# A minibinder against a Streptomycetaceae HIT domain protein

The target is a HIT domain-containing protein from Streptomycetaceae, and the sequence used may represent only one domain of it.

Target sequence: MCEKDFTAPDIGWGLLLRRGVYGNAYLWRSGRVRGYVVVVWTGGHVVRLTDLTARQLAGFMTEVTSAGRAIEAHYLPVSGLNVSLLENDIPHLHAHLIPRHPTAPFPDRPAAFAHLDRDRQNEAHIQADAAALRALLAYTGAAEGAVGEEGSEEVGG

Starting binder, 67 residues: GSTRVELTVREENFSLEFLREFFRKHFPDYFKPDDPASEEFIEALFAAFKSLLRLGIKEVKFEFDLR

The target's site combined a helical face, bearing Leu49, Thr50, Leu57, Met61 and Thr65, with a strand running from Ser79 to Leu86. The binder laid its second helix against that face and paired its second strand with the target's. All structures and outcomes here came from prediction, and none was measured in an experiment.

Each trial applied swaps to the parent sequence, meaning the best design up to that point. Swaps always refer to binder residues.

## The edges of the interface

The first trial combined F27R and K61E. Binder Phe27 had rested on target Thr50, while Lys61 paired with the target's strand, close to the like charge of its Arg100. Predicted affinity hardly moved, and the parent stayed. Arg27 only grazed Thr50. Glu61 kept the backbone pairing and hydrogen-bonded to target Asn82, but removing the apparent repulsion brought no net benefit in this combination.

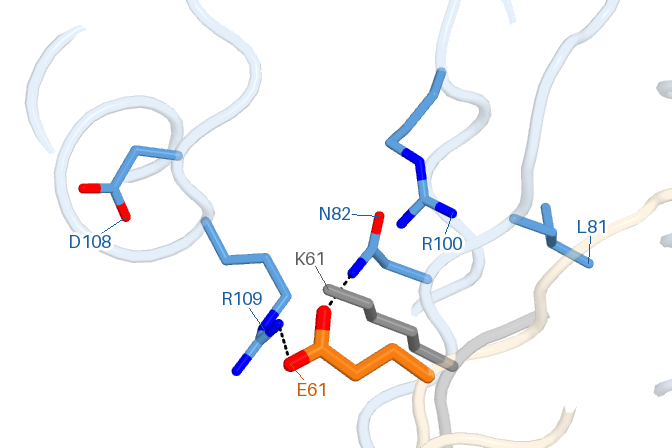
K61E beside target Leu81, Asn82, Arg100, Asp108 and Arg109, with the old side chain gray, the new one orange and target residues blue. Dashes in these pictures mark polar contacts in a single prediction; the text goes by what most predictions agree on, which may be fewer bonds.

Trial 2 made G56F, I57L and D65K. Binder Gly56 had had little contact, Ile57 lay against target Glu72, Gly80 and Leu81, and Asp65 against target Glu87. The swaps left predicted affinity level and were not kept. Phe56 reached target Glu72 and Leu76, but Leu57 let go of Glu72, Lys65 made only glancing contact, and binder Glu59 lost a backbone hydrogen bond. Gains and losses may have cancelled.

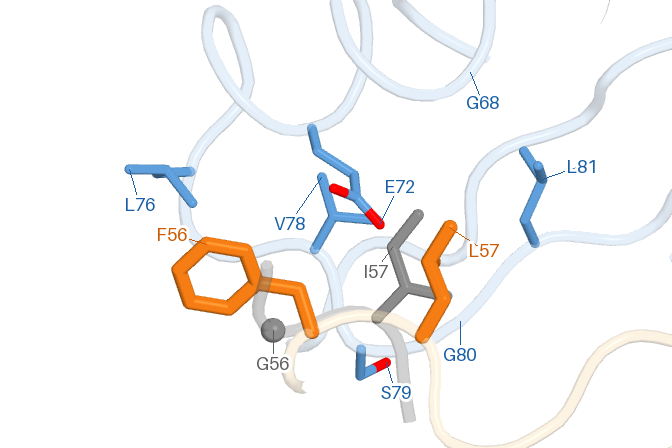
I57L and G56F near target Glu72, Leu76, Gly80 and Leu81.

In trial 3, R4H and R67A replaced binder arginines that had skimmed target Leu86 and approached target Arg48, respectively. Predicted affinity was about the same, so the parent stood. His4 found no steady partner and Ala67 scarcely met Arg48, suggesting that both ends of the chain contributed little.

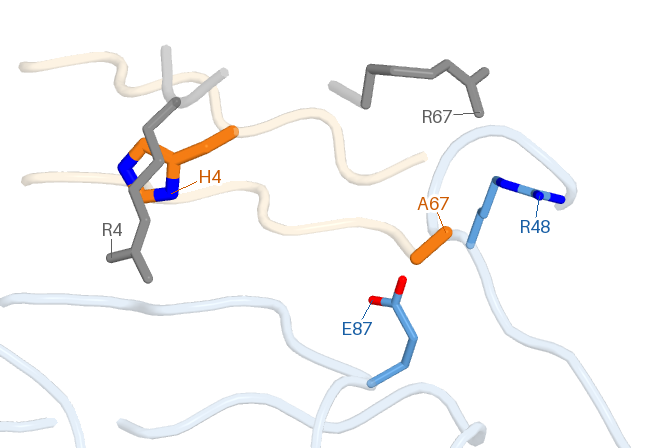
R67A and R4H with target Arg48 and Glu87, the old binder overlaid on the new pose.

## The helical face and the adjoining strand

Trial 4 introduced F41V and L45K in the binder's second helix, where Phe41 had packed against target Leu57 and Leu45 against target Met61. Predicted affinity fell sharply, and the pair was discarded. The variant could not be placed on the target with confidence. Shrinking one hydrophobic side chain and charging its neighbor probably spoiled the fit to this nonpolar patch.

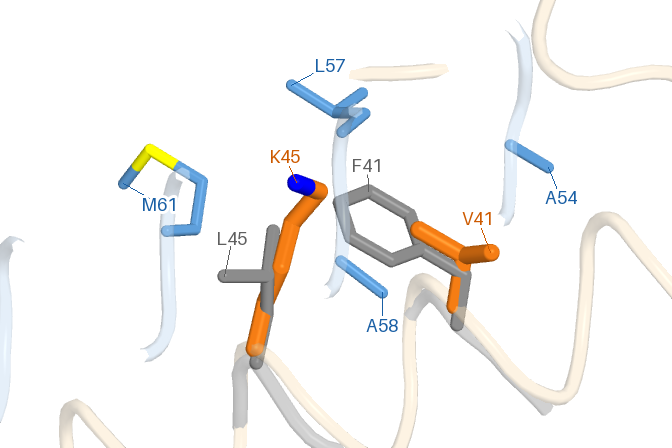
F41V and L45K near target Leu57 and Met61, the variant overlaid on the parent's pose.

L55H and E63T followed in trial 5. Binder Leu55 had touched target Arg69 and Glu72, and Glu63 had paired with the target's strand while hydrogen-bonding to its Ser84. With predicted affinity essentially unchanged, neither swap was retained. His55 still met Arg69. Thr63, a residue well suited to strands, lost the bond to Ser84 but preserved the backbone pairing, which probably mattered more.

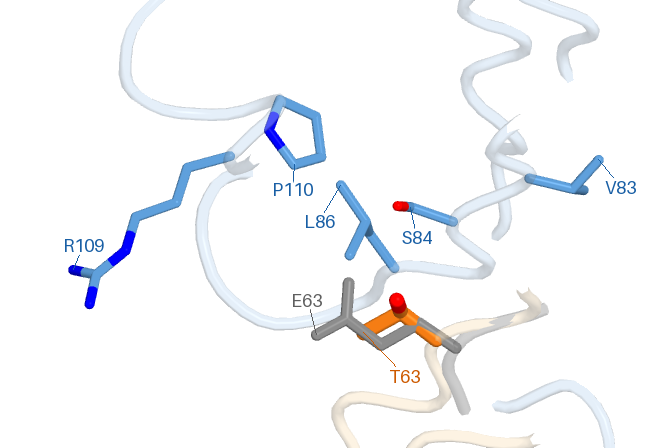
E63T beside target Val83, Ser84 and Leu86.

Trial 6 paired F27R with F62I, replacing the binder phenylalanines that lay on target Thr50 and Val83. Predicted affinity rose, and this became the parent sequence. Arg27 hydrogen-bonded to Thr50 despite the nearby charge of target Arg48, and Ile62 contacted both Val83 and Leu85 of the target. Isoleucine favors strands and may have fitted these aliphatic partners better than a ring did. F27R had brought no gain in trial 1, which hinted at Ile62, although K61E clouded that comparison.

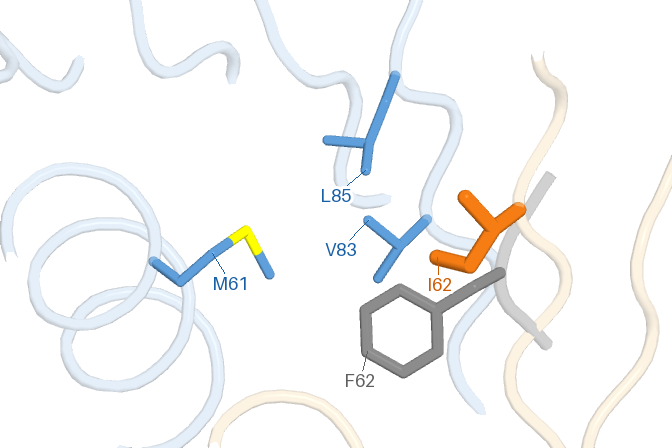
F62I among target Met61, Val83 and Leu85.

Trial 7 brought together L45K, E63P and D65E. In the new parent, binder Leu45 touched target Leu57, Glu63 lay on target Leu86, and Asp65 sat near the like charge of target Glu87. A steep fall in predicted affinity ruled the variant out. No reliable bound arrangement emerged. Lysine again faced a nonpolar surface, and proline lacks the backbone NH used in strand pairing, so either could have been responsible.

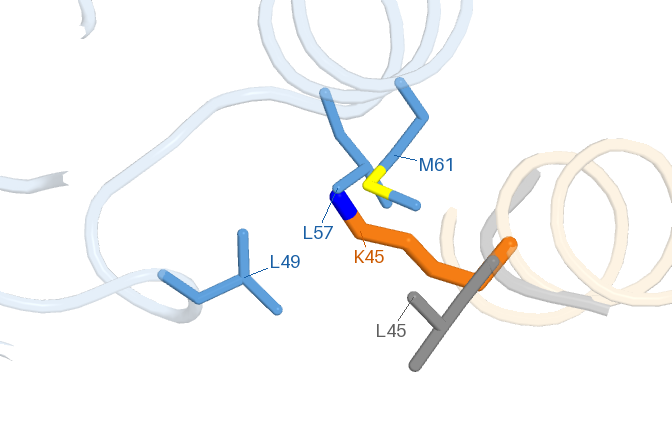
L45K near target Leu49, Leu57 and Met61, the variant overlaid on the parent's pose.

The swaps of trial 8 were R4K, L55V and I62M. Binder Arg4 had brushed target Asn88, Leu55 had covered target Gly68 and Arg69, and Ile62 had rested on target Val83 and Leu85. Predicted affinity fell, leaving the parent in place. Lys4 and Val55 made no lasting contact, and Met62 only grazed Val83. Valine may have been too short, and methionine too flexible to pack as isoleucine had.

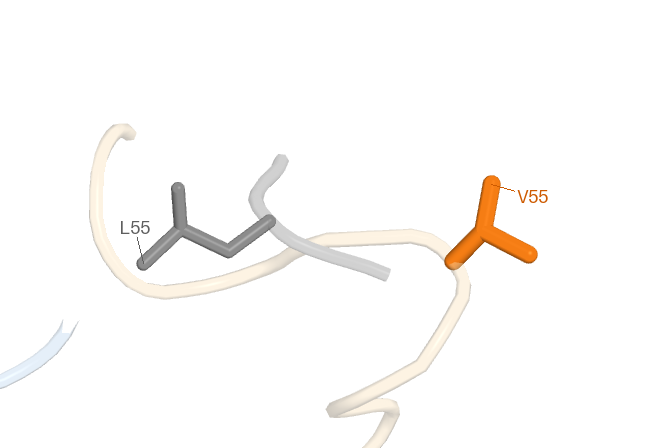
L55V, with the old binder overlaid on the new pose and no target residue near enough to draw.

Trial 9 tested R27F and K61R. Binder Arg27 had hydrogen-bonded to target Thr50, and Lys61 to the backbone of target Val83. The pair lowered predicted affinity and was dropped. Arg61 touched target Asn82 and formed a salt bridge with target Asp108, but its backbone bond was gone, and Phe27 had no steady contact. An exposed salt bridge apparently could not make up for those losses.

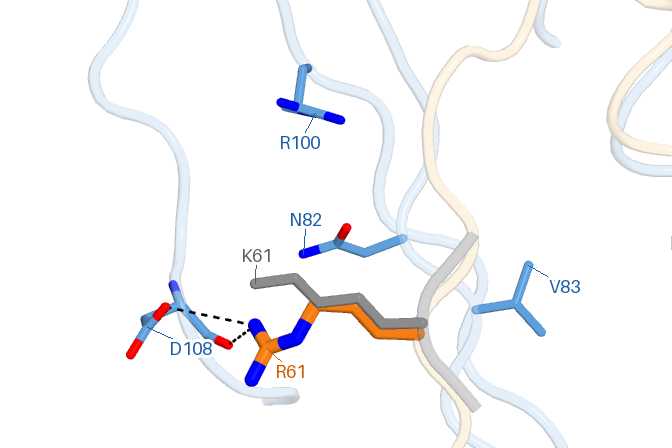
K61R with target Asn82, Val83, Arg100 and Asp108.

## The aromatic pocket and the loop before the strand

Trial 10 made F41V, I57F and E63W. Binder Phe41 had nestled among target Leu49, Thr50, Leu52 and Leu57, while binder Ile57 touched target Gly80 and Leu81, and Glu63 target Leu86. Predicted affinity declined, and the parent was retained. Phe57 and Trp63 both widened their contacts, but Val41 reached only target Leu57, and binder Arg27 lost its bond to Thr50. Added bulk elsewhere seemingly did not offset an underfilled pocket.

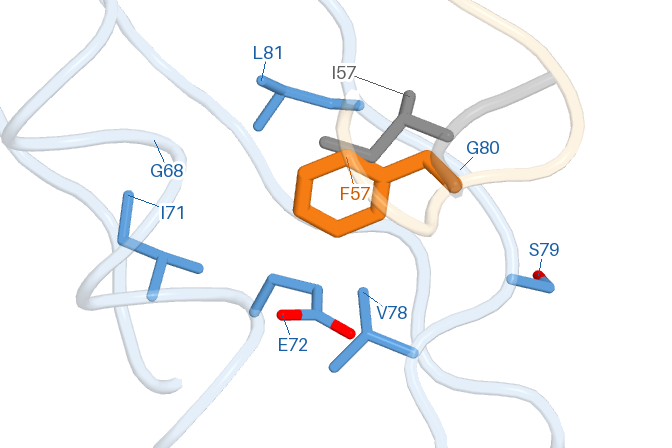
I57F near target Glu72, Val78, Gly80 and Leu81.

In trial 11, D34S changed a binder loop residue with no steady target contact, and F41W changed the occupant of that same pocket. Predicted affinity held steady, and the parent did not change. Ser34 remained free of the target. Trp41 covered target Leu49, Thr50 and Leu57 and hydrogen-bonded to the backbone of target Leu52, so a larger ring seemed to fit without adding any advantage.

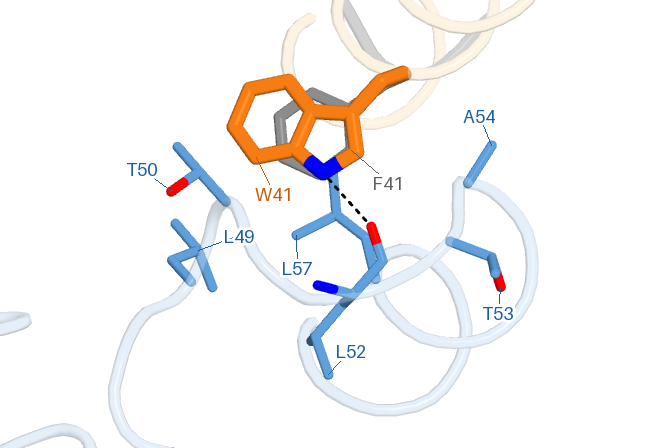
F41W among target Leu49, Thr50, Leu52 and Leu57.

F49Y, I57S and I62L made up trial 12. Binder Phe49 had lain on target Met61, Ile57 on target Gly80 and Leu81, and Ile62 on target Val83 and Leu85. Predicted affinity went down, and the swaps were set aside. Tyr49 lost steady contact, Leu62 held only Leu85, and Ser57 traded packing on Leu81 for a hydrogen bond to its backbone. Binder Arg27 also released Thr50. Thinner hydrophobic packing was a plausible cause, though no single swap could be blamed.

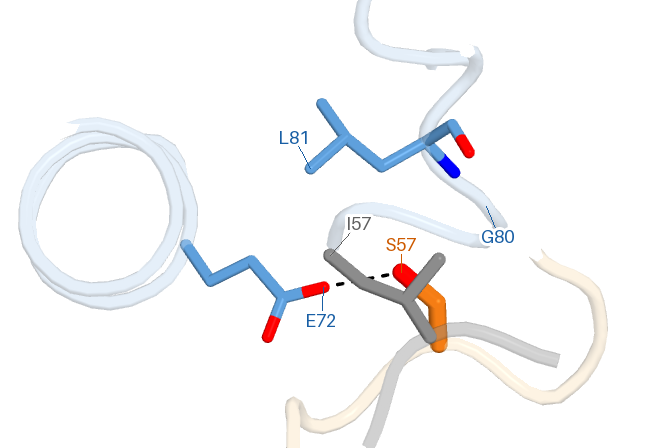
I57S beside target Glu72, Gly80 and Leu81.

Trial 13 applied L45Q and A48P to binder helix residues that had touched target Leu57 and Met61, respectively. Predicted affinity fell a long way, and the variant was abandoned. Gln45 and Pro48 kept those partners, with Pro48 also reaching target Thr65, while binder Arg27 and Phe41 lost some contact. These changes alone hardly explained so large a fall. A polar amide on a nonpolar patch and a proline within a helix were both likely costs.

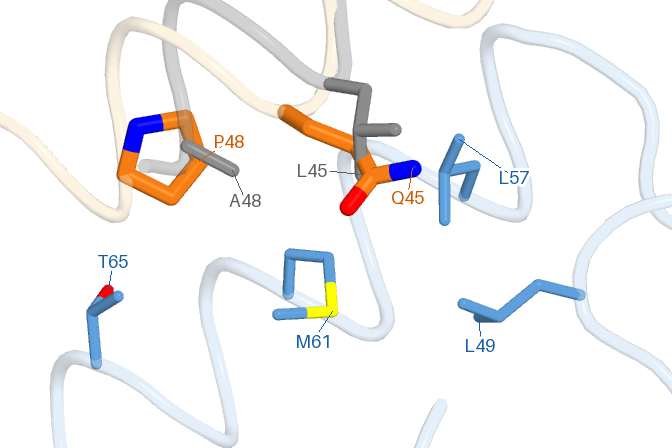
A48P and L45Q against target Leu49, Leu57, Met61 and Thr65.

## The strand pairing and its flanks

Trial 14 combined I57V and D65R. Binder Ile57 had packed against target Gly80 and Leu81, and Asp65 had sat near target Glu87. Predicted affinity rose, and both swaps passed into the parent sequence. Val57 contacted target Glu72, Val78 and Gly80, with its backbone hydrogen-bonded to Glu72. Arg65 paired with the backbone of target Leu85 and lay on Leu86. A snugger loop and longer strand pairing may both have helped. Charge reversal alone was a doubtful explanation, since the trial containing D65K had given no gain.

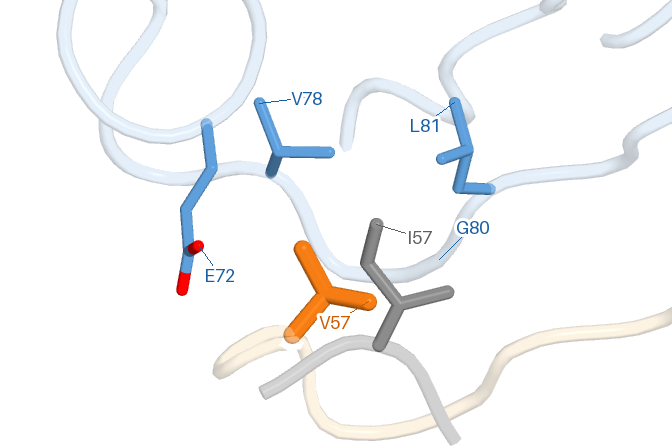
I57V with target Glu72, Val78, Gly80 and Leu81.

Trial 15 introduced L55I, K58S and V60I. Binder Leu55 had covered target Gly68 and Arg69, whereas Lys58 and Val60 only skimmed target Ser79 and Leu81. Again predicted affinity rose, making this the new parent. The binder shifted on the target. Ile55 added target Thr65 to its contacts, Ser58 hydrogen-bonded to the target's Leu81 backbone, and binder Glu59 paired with target Val83. Binder Val57 left Glu72 for Leu81 and Val83, while Ile60 stayed marginal. The gain plausibly came from this realignment of the strands, which could not be assigned to one swap.

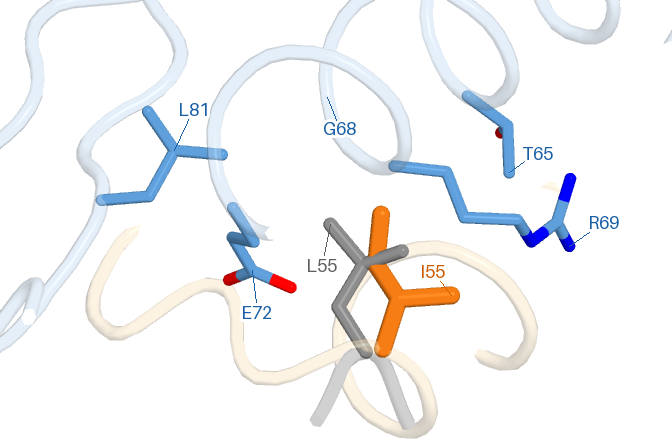
L55I near target Thr65, Gly68, Arg69, Glu72 and Leu81.

Trial 16 made F41W, A48S and S51N. Binder Phe41 had filled its pocket, Ala48 touched target Met61, and Ser51 brushed target Thr65. There was no appreciable change in predicted affinity, and the parent stayed. Trp41 again bonded to the backbone of target Leu52, while Ser48 and Asn51 kept their predecessors' contacts. Small gains and losses elsewhere appeared to balance.

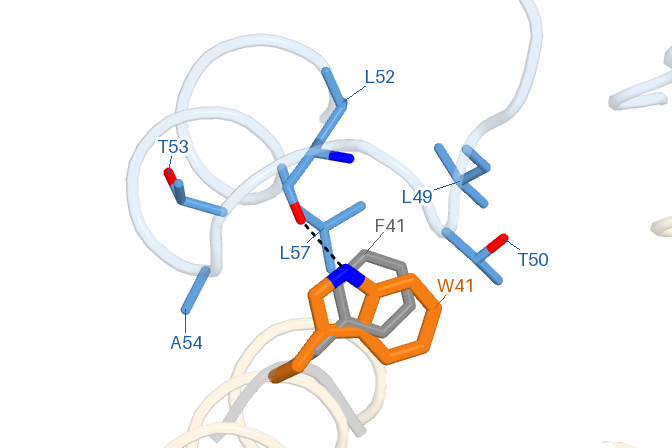
F41W with target Leu49, Thr50, Leu52, Ala54 and Leu57.

Trial 17 tested F41L and E63L. Binder Phe41 had occupied the same pocket, and Glu63 had paired with the backbone of target Leu85 and Glu87, touched Leu86 and hydrogen-bonded to Asn88. Predicted affinity dropped steeply, and the swaps were rejected. Leu41 reached only target Thr50 and Leu57. Leu63 lost the bonds to Glu87 and Asn88, and binder Arg65 lost backbone bonds to target Arg48 and Glu87. The pocket and the end of the strand had probably both loosened.

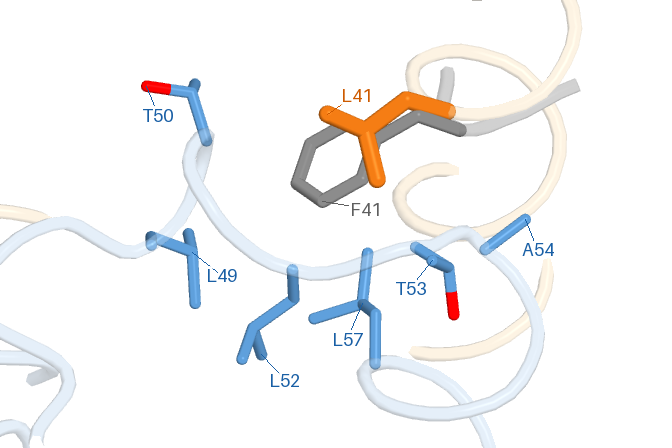
F41L among target Leu49, Thr50, Leu52 and Leu57.

## The interface as a whole

The best design came from trial 15 and carried F27R, L55I, I57V, K58S, V60I, F62I and D65R. Its predicted affinity was far above that of the start, and its interface was modelled with confidence.

Final sequence: GSTRVELTVREENFSLEFLREFFRKHRPDYFKPDDPASEEFIEALFAAFKSLLRIGVSEIKIEFRLR

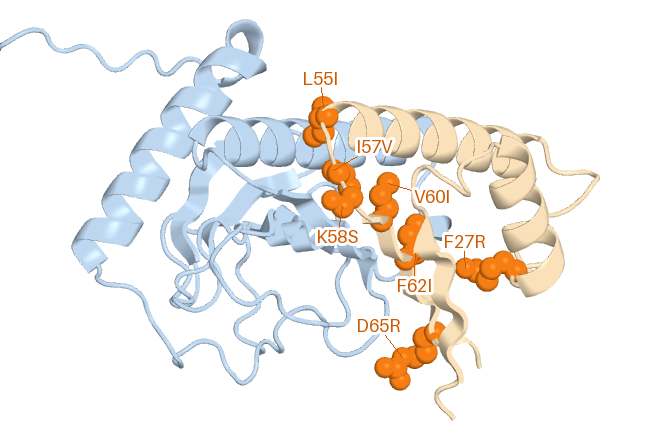
The final complex, with the target pale blue, the binder pale orange and side chains that differ from the start as orange spheres.

On the target's helical face, the predictions favored an aromatic ring at binder position 41, phenylalanine or tryptophan, to fill the pocket around target Leu49 and Leu57. They also favored leucine at binder position 45 and a small residue at 48, facing target Met61. Binder Arg27 supplied a hydrogen bond to target Thr50, and Ile55 covered target Thr65 through Arg69.

Along the strand, the predictions favored backbone pairing from target Leu81 to Glu87. The best design supported it with compact branched residues at binder positions 57 and 62, serine at 58, glutamate at 63 and arginine at 65.

Because swaps came in groups, these preferences remained inferences. The predictions argued against lysine or glutamine at binder position 45, smaller aliphatic residues at 41, proline in the contacting helix or strand, and any extra side-chain contact gained at the expense of backbone pairing.